Antibody Fv designs against a PTS EIIB type-1 domain

A lone methionine stands out among the many glutamates and aspartates of this site on the target, a PTS EIIB type-1 domain-containing protein. All structures and outcomes here are computed, and none has been tested at the bench.

Target sequence: MSQAQQIVDALGGFDNIVEIEPCITRLRCELEDASVVDEAALKSAGAHGVLVMGDTVQVIVGPNADNISEDIEDLR

Starting Fv: VH: EVQLVESGGGLVQPGGSLRLSCAASGFTISTYAVHWVRQAPGKGLEWVAGIIPYQGRTYYADSVKGRFTISADTSKNTAYLQMNSLRAEDTAVYYCARGKPHQRRIFDYWGQGTLVTVSS VL: DIQMTQSPSSLSASVGDRVTITCRASQDIDDYLAWYQQKPGKAPKLLISWANTLESGVPSRFSGSGSGTDFTLTISSLQPEDFATYYCQQTVSKTPTFGQGTKVEIK

A model of the two together, with the target as the first chain:
Amino acid sequence: MSQAQQIVDALGGFDNIVEIEPCITRLRCELEDASVVDEAALKSAGAHGVLVMGDTVQVIVGPNADNISEDIEDLR
Amino acid sequence: EVQLVESGGGLVQPGGSLRLSCAASGFTISTYAVHWVRQAPGKGLEWVAGIIPYQGRTYYADSVKGRFTISADTSKNTAYLQMNSLRAEDTAVYYCARGKPHQRRIFDYWGQGTLVTVSS
Amino acid sequence: DIQMTQSPSSLSASVGDRVTITCRASQDIDDYLAWYQQKPGKAPKLLISWANTLESGVPSRFSGSGSGTDFTLTISSLQPEDFATYYCQQTVSKTPTFGQGTKVEIK
């Protein structure tokens, strides 16, 4: 399973993901329901940190954030 | 140039209905979020509803849930707010606003507003 | 619900003054904060996104700072066209909320 697919699954699948935008080292995600986010799975997929606030989550993935974001959009 | 033009405001009695329109130009609404934000006379801004037409997602403030319905007709590049069971506290200028690309909850373009007055 | 509280509710200032307006969120919102300007009879205008990112066409005398719960909008040298009401807005929730506004008036 690709890193991109692991991240999508940990965010609750594409039905839960409203928007993902890369920002330097982070994936900035707008979600329908942030309570289903699996932080442990995100860290196992390579996230250095996970910040959940309101209906958003920031996944700190390091300098490949742009590439990871593109890989996620390719899975759609 | 990006423009949003609201229409359909007017005077209506309590318990009545009104439909607002937001005609967009300079962008295609299907992939953007479109929102309604209202402002009662002399008061601050209150977000009312939002839609992401391509995703089929709609969102409502608790104060209007069950009474208002946001929709879009992508072939006319227009969003709508159907307002039912209107109350005096719904009196406001209603603005249509566009969500930014990738940050759909930040409003980068606004229309001029249309006034809705709910009064006996 | 995330409550956004602005301070002060109004202020009077002279052209050339340095003006600061604060916004406090009821919980941590990181940098998910926008600032808007509204002149009487006009629609709001987006000034700042992401707490500190100046929108295109906005004069450089405007700046934003803060993260977490405490945010500040600063106008370094107030101009006649800056007399307006300013609103902060949280963007972490699918139901965004605004502060109550800060009216900046001529002294």
């Amino acid at each position: 399973m690709s890193q991109a697919q692991q991240i999508v699954d940990a965010l609750g699948g594409f039905d839960n993901i409203v928007e993902i935008e890369p920002c330097i080292t982070r994936l900035r995600c707008e979600l329908e329901d942030a309570s289903v986010v699996d932080e442990a799975a995100l860290k196992s997929a390579g996230a250095h940190g996970v910040l959940v606030m309101g209906d958003t989550v920031q996944v700190i993935v390091g300098p490949n954030a742009d590439n990871i974001s593109e890989d996620i959009e390719d899975l759609r | 140039e990006v423009q949003l033009v609201e229409s359909g405001g007017g005077l209506v009695q309590p318990g009545g209905s009104l439909r607002l329109s937001c005609a967009a130009s300079g962008f295609t609404i299907s992939t953007y979020a479109v929102h309604w934000v209202r402002q009662a006379p002399g008061k601050g801004l209150e977000w009312v509803a939002g839609i992401i037409p391509y995703q089929g997602r709609t969102y409502y403030a608790d104060s209007v849930k069950g009474r208002f319905t946001i929709s879009a007709d992508t072939s006319k590049n227009t969003a709508y707010l159907q307002m039912n069971s209107l109350r005096a506290e719904d009196t406001a200028v209603y603005y249509c606003a566009r969500g930014k690309p990738h940050q759909r909850r930040i409003f980068d373009y606004w229309g001029q507003g249309t006034l809705v007055t709910v009064s006996s | 619900d995330i409550q956004m509280t602005q301070s002060p509710s109004s202020l009077s200032a002279s052209v050339g003054d340095r003006v600061t307006i604060t916004c406090r969120a009821s919980q941590d919102i990181d940098d998910y904060l926008a600032w808007y300007q509204q002149k009487p009879g006009k629609a709001p205008k987006l000034l700042i996104s992401w707490a500190n990112t100046l929108e295109s066409g906005v004069p450089s005398r405007f700046s934003g700072s803060g993260s977490g719960t405490d945010f500040t909008l600063t106008i370094s040298s107030l101009q006649p066209e800056d007399f307006a009401t300013y609103y902060c807005q949280q963007t972490v929730s699918k139901t965004p909320t605004f502060g109550q506004g800060t009216k900046v008036e001529i002294k």

Numbering runs sequentially along each chain, not by an antibody scheme. Binder residues are marked heavy or light; all others belong to the target. Each candidate is made from and compared with the template, the best design so far.

Candidate 1. With heavy p.Arg105Tyr, predicted binding gets worse. In CDR-H3, heavy Arg105 packs on Glu30, forms a salt bridge with it and hydrogen-bonds to the Leu31 backbone. Tyrosine still packs and hydrogen-bonds at Glu30, but loses the Leu31 bond and the charge that probably suits this acidic patch.

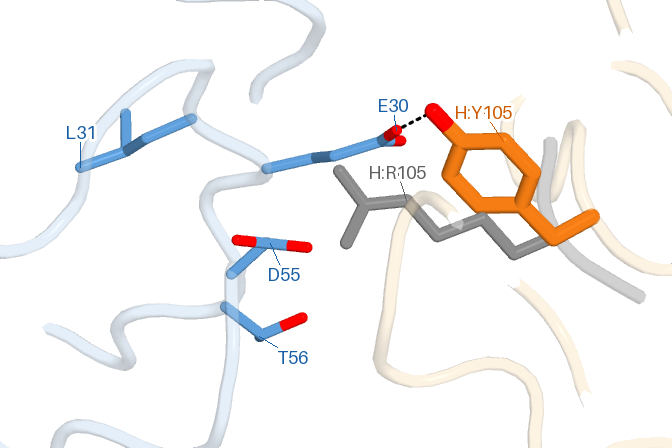
Heavy p.Arg105Tyr with Glu30, Leu31, Asp55 and Thr56; close-ups show the old side chain in gray, the new in orange and target residues in blue. Dashes in these pictures mark polar contacts in a single prediction; the text counts only contacts that most of the models share.

Candidate 2. Modelled binding after heavy p.Arg104His is better than the template's. This CDR-H3 arginine has a salt bridge to Glu19 and a backbone hydrogen bond to Glu30. Histidine instead packs against Glu30 and hydrogen-bonds to it, while heavy Tyr54 reaches Glu19 and heavy Gln55 settles on Val18. The compact ring may simply fit better. This becomes the template.

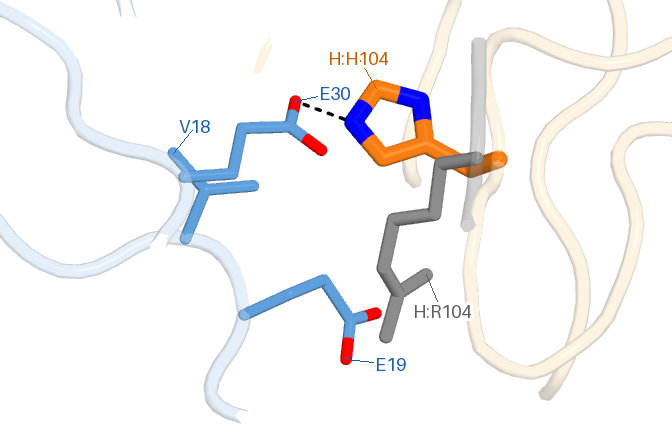
Heavy p.Arg104His with Val18, Glu19 and Glu30.

Candidate 3. Judged against the template, the variant with heavy p.Gln103Ser and light p.Lys94Arg has a looser predicted hold. Heavy position 103 only grazes the target either way. In CDR-L3, light Arg94 adds salt bridges to Glu32 and Asp55 but drops the lysine's backbone hydrogen bond to Asp55. These contacts do not clearly explain the decline.

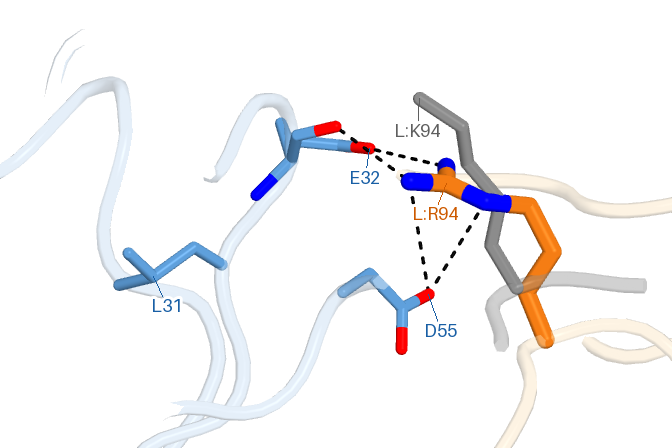
Light p.Lys94Arg with Leu31, Glu32 and Asp55.

Candidate 4. Light p.Asp31Glu with light p.Val92Ile is expected to leave the Fv binding less tightly. In CDR-L1, the longer glutamate loses the aspartate's salt bridge to Arg28. In CDR-L3, isoleucine extends packing from Met53 to Thr56 but loses a backbone-to-backbone bond with Asp55. Both mutations keep the chemistry and add size, so geometry may be the problem.

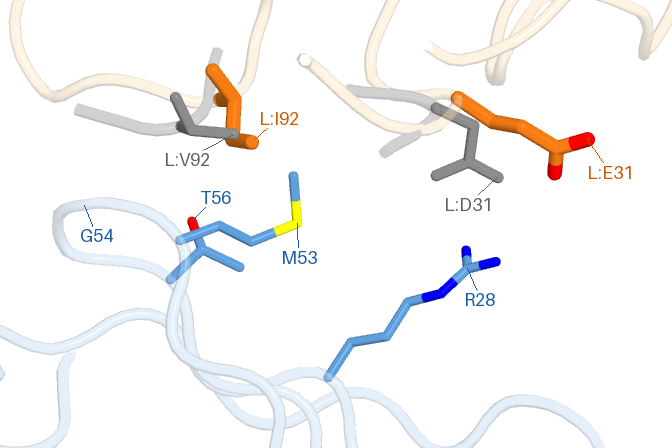
Light p.Val92Ile and p.Asp31Glu with Arg28, Met53, Gly54 and Thr56.

Candidate 5. Light p.Ser93Asn with light p.Lys94Arg is predicted to roughly preserve affinity. Light position 93 brushes Asp55 before and after. Light Arg94 gains salt bridges to Glu32 and Asp55, this time keeping the backbone bond. Heavy Arg57 and Tyr59 stop packing on Glu32, which may offset the gains. The template is unchanged.

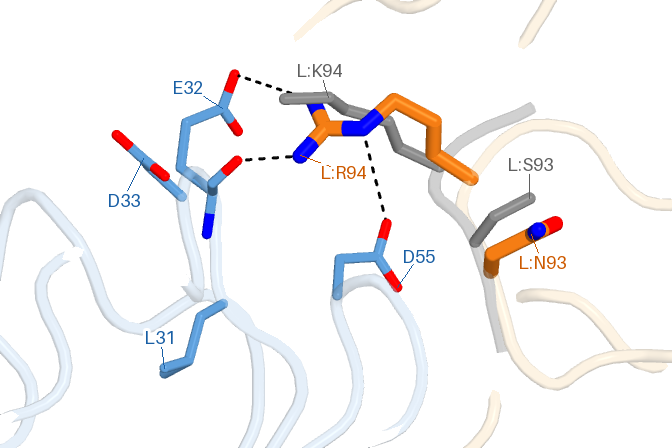
Light p.Lys94Arg and p.Ser93Asn with Leu31, Glu32, Asp33 and Asp55.

Candidate 6. With heavy p.Gln103Ser and light p.Thr95Pro, predicted binding gets better. Heavy position 103 shifts its faint contact from Glu30 to Glu19 and Glu21, and light position 95 has no steady contact either way. Nearby, heavy Arg105 and light Lys94 gain salt bridges to Asp55, while light Val92 trades its Asp55 backbone bond for packing on Thr56. Proline might steady CDR-L3, but neither mutation is tested alone. Both enter the template.

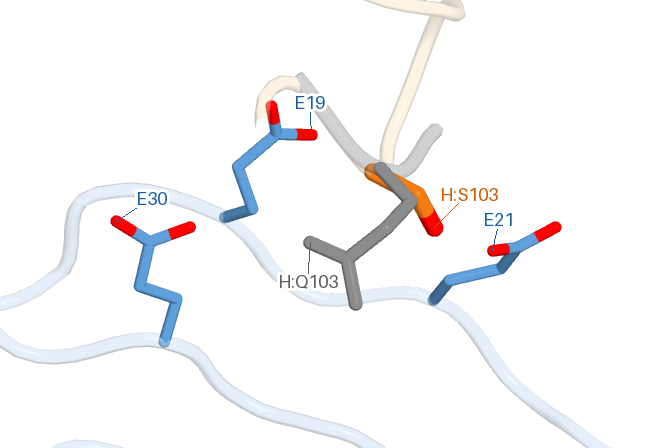
Heavy p.Gln103Ser with Glu19, Glu21 and Glu30.

Candidate 7. Computed binding after heavy p.Arg105His and light p.Asp30Ser is far worse than the template's. Histidine offers a hydrogen bond to Glu30 where arginine bridged both Glu30 and Asp55. Serine keeps the aspartate's packing on Met53 but loses its Arg26 salt bridge and Gln58 hydrogen bond. Removing complementary charge in two places is the likely cost.

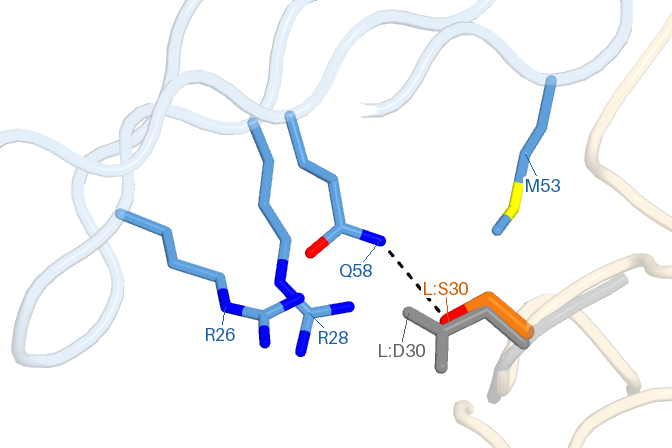
Light p.Asp30Ser with Arg26, Arg28, Met53 and Gln58.

Candidate 8. The heavy p.Arg57His variant's modelled hold is looser than the template's. From CDR-H2, arginine hydrogen-bonds to the Asp15 backbone, lies against Val18 and Glu32, and pairs with the Glu32 charge. Histidine retains only packing and a hydrogen bond at Glu32, and heavy Gln55 lets go of the Val18 backbone. Both reach and charge appear to matter.

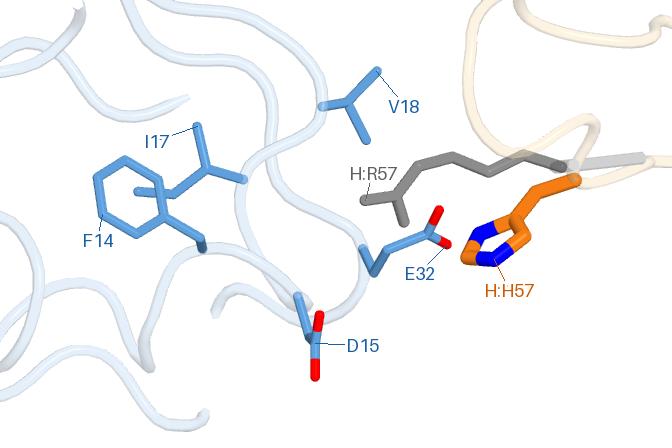
Heavy p.Arg57His with Phe14, Asp15, Ile17, Val18 and Glu32.

Candidate 9. Heavy p.Pro101Tyr with heavy p.Arg105Lys probably leaves the Fv binding less tightly, according to the prediction. Heavy position 101 makes no lasting contact with either residue. Lysine keeps the Glu30 salt bridge but loses the packing there and the bridge to Asp55. Arginine's broad guanidinium may serve two carboxylates better, though losing proline could also alter the loop.

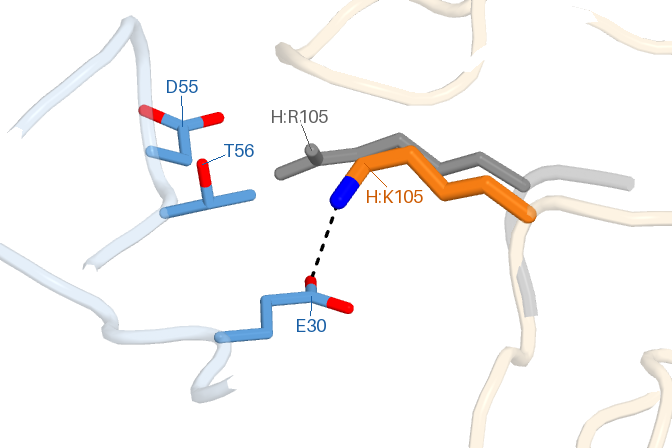
Heavy p.Arg105Lys with Glu30, Asp55 and Thr56.

Candidate 10. Heavy p.Arg57Lys with light p.Val92Asp is predicted to reduce affinity sharply. The complex cannot be placed reliably, so the new contacts are unknown. Lysine may not reproduce arginine's hold on Asp15, Val18 and Glu32, and aspartate puts a charge where valine packed on Met53 and Thr56. Either could be responsible.

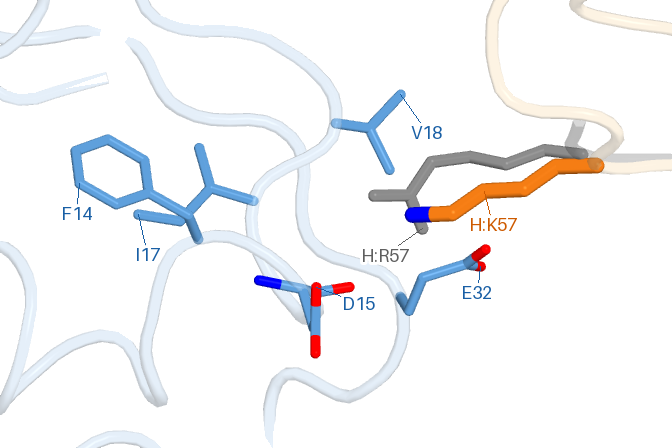
Heavy p.Arg57Lys, overlaid on the template's pose, with Phe14, Asp15, Ile17, Val18 and Glu32.

Candidate 11. With heavy p.Gly102 replacing histidine (p.His102Gly) and light p.Lys94Arg, predicted binding gets better. Glycine gives up packing on Glu21, but its backbone now hydrogen-bonds to Glu19, as does that of heavy His104. Light Arg94 extends the lysine's Asp55 salt bridge to Glu30 and Glu32 and adds a bond to the Leu31 backbone. The same arginine brings no net gain in candidates 3 and 5, so it may need a suitably arranged CDR-H3 beside it. Both mutations enter the template.

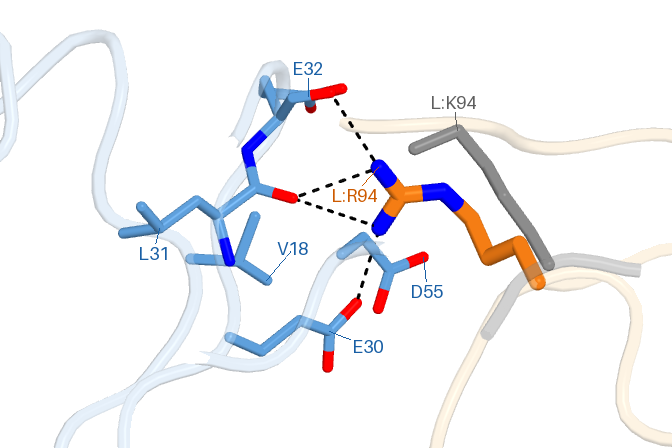
Light p.Lys94Arg with Val18, Glu30, Leu31, Glu32 and Asp55.

Candidate 12. Modelled binding after heavy p.Arg57Val and light p.Asp28Phe is worse than the template's. Valine scarcely reaches Glu32, forfeiting arginine's salt bridge, packing and bonds to the Asp15 and Ile17 backbones. In CDR-L1, phenylalanine packs on Met53, which aspartate only skimmed, but this apparently cannot compensate.

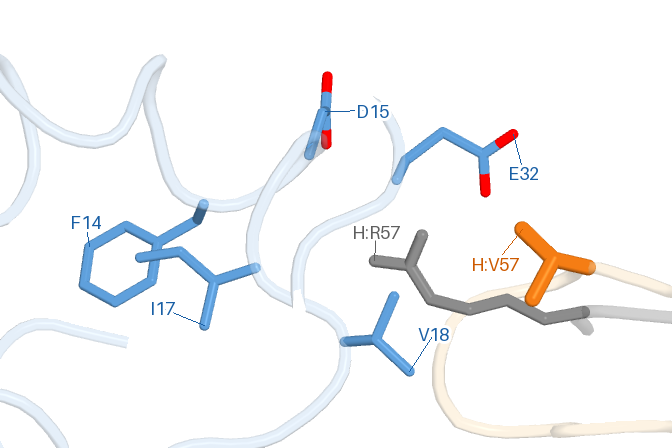
Heavy p.Arg57Val with Phe14, Asp15, Ile17, Val18 and Glu32.

Candidate 13. The light p.Tyr32Ile variant's computed hold is far looser than the template's. This CDR-L1 tyrosine covers Thr56 and Gln58, whereas isoleucine reaches only Thr56. Light Ser93 also loses its bond to the Asp55 backbone, although light Val92 gains backbone bonds. The broad ring seems to fill space that a branched side chain cannot.

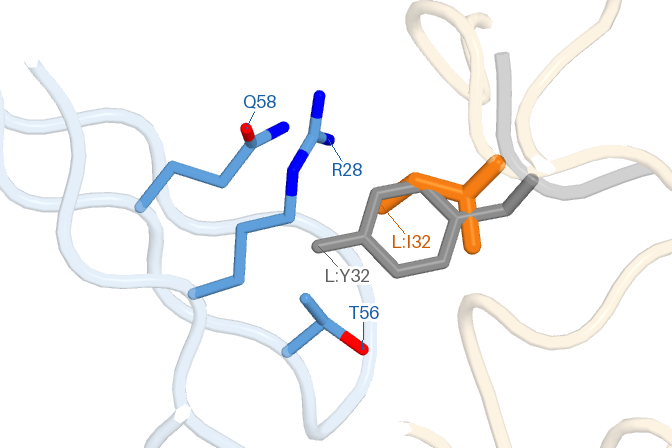
Light p.Tyr32Ile with Arg28, Thr56 and Gln58.

Candidate 14. Light p.Trp50Phe with light p.Ser93Asn is expected to leave the Fv binding about as tightly. In CDR-L2, phenylalanine packs on Arg28 as tryptophan does, suggesting that a smaller aromatic face suffices. Asparagine keeps serine's bond to the Asp55 backbone and adds packing on Gly54. Neither is carried forward.

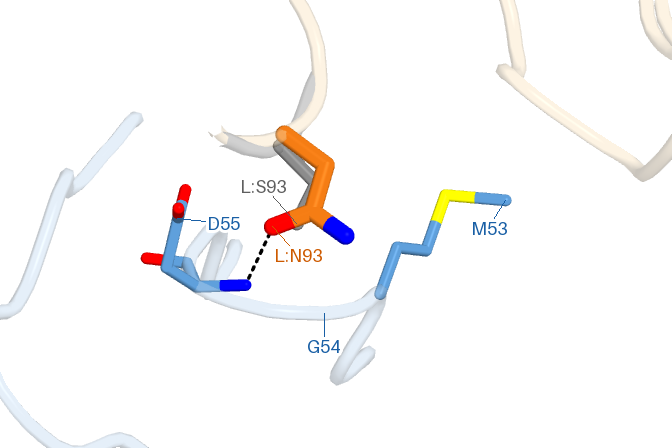
Light p.Ser93Asn with Met53, Gly54 and Asp55.

Candidate 15. Heavy p.His104Lys with light p.Arg94Tyr is predicted to reduce affinity greatly. No dependable model of the complex emerges. The pair removes the histidine ring from Glu30 and the arginine linking Glu30, Glu32 and Asp55, so it plausibly disrupts the acidic centre from both chains.

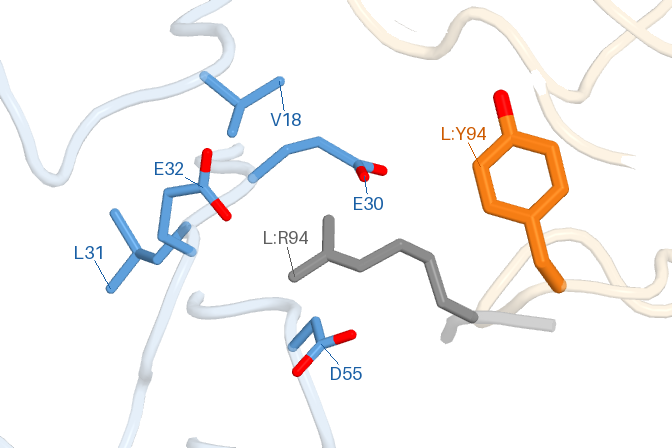
Light p.Arg94Tyr with Val18, Glu30, Leu31, Glu32 and Asp55.

Candidate 16. With light p.Ile29Tyr and light p.Ser93His, predicted binding gets much worse. Light position 29 stays at the fringe of Met53. Histidine packs on Gly54 but loses serine's bond to the Asp55 backbone, and heavy Arg105 and light Val92 lose their hydrogen bonds to Thr56. The larger rings may distort the light-chain loops, though the contacts hardly account for so large a drop.

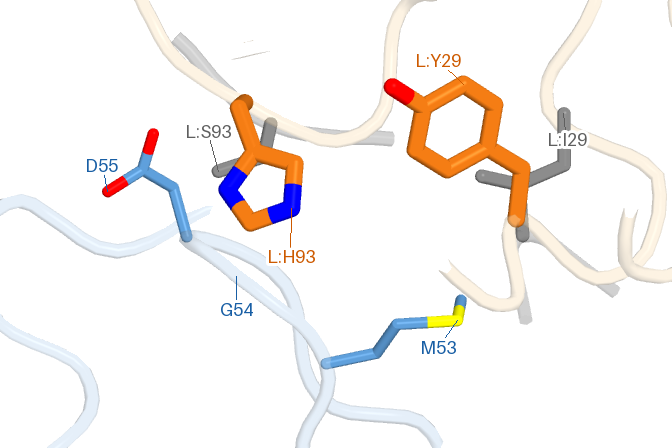
Light p.Ser93His and p.Ile29Tyr with Met53, Gly54 and Asp55.

Candidate 17. Computed binding after light p.Asp28Ile and light p.Arg94Ile is far worse than the template's. Light position 28 remains marginal at Met53. Light Ile94 keeps only the backbone bond to Asp55, and heavy His104 loses its Glu19 bond and Glu30 packing. Leaving the clustered carboxylates without this positive partner is the likeliest cause.

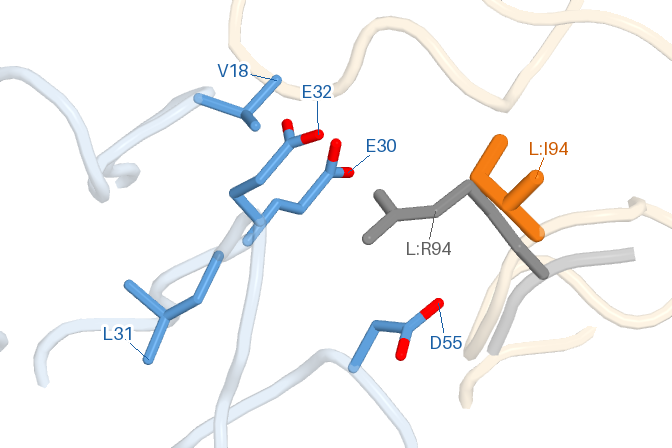
Light p.Arg94Ile with Val18, Glu30, Leu31, Glu32 and Asp55.

The best design overall is candidate 11, carrying heavy p.His102Gly, p.Gln103Ser and p.Arg104His with light p.Lys94Arg and p.Thr95Pro. Its interface is confidently modelled, and its predicted binding is far better than that of the starting Fv.

Final Fv: VH: EVQLVESGGGLVQPGGSLRLSCAASGFTISTYAVHWVRQAPGKGLEWVAGIIPYQGRTYYADSVKGRFTISADTSKNTAYLQMNSLRAEDTAVYYCARGKPGSHRIFDYWGQGTLVTVSS VL: DIQMTQSPSSLSASVGDRVTITCRASQDIDDYLAWYQQKPGKAPKLLISWANTLESGVPSRFSGSGSGTDFTLTISSLQPEDFATYYCQQTVSRPPTFGQGTKVEIK

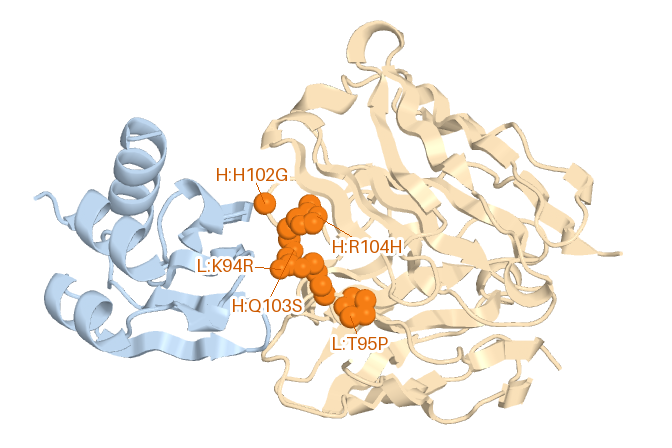
The final complex, with the target in pale blue, the binder in pale orange and side chains that differ from the start as orange spheres.

The predictions favor arginines at heavy 57, heavy 105 and light 94 around Glu30, Glu32 and Asp55, where they combine salt bridges with hydrogen bonds and packing. Charge does not help everywhere: heavy 104 prefers histidine to arginine. Glycine at heavy 102, serine at heavy 103 and proline at light 95 belong to improved designs, although none is isolated.

Toward Arg26 and Arg28, the predictions favor keeping the aspartates at light 30 and 31, with an aromatic ring at light 50. Around Met53, Thr56 and Gln58, they favor tyrosine at light 32, valine at light 92 and serine or asparagine at light 93. They argue against replacing the three arginines or losing the ring at light 32 and, less certainly because the mutations come in pairs, against charge at light 92 or extra bulk at light 29 and 93.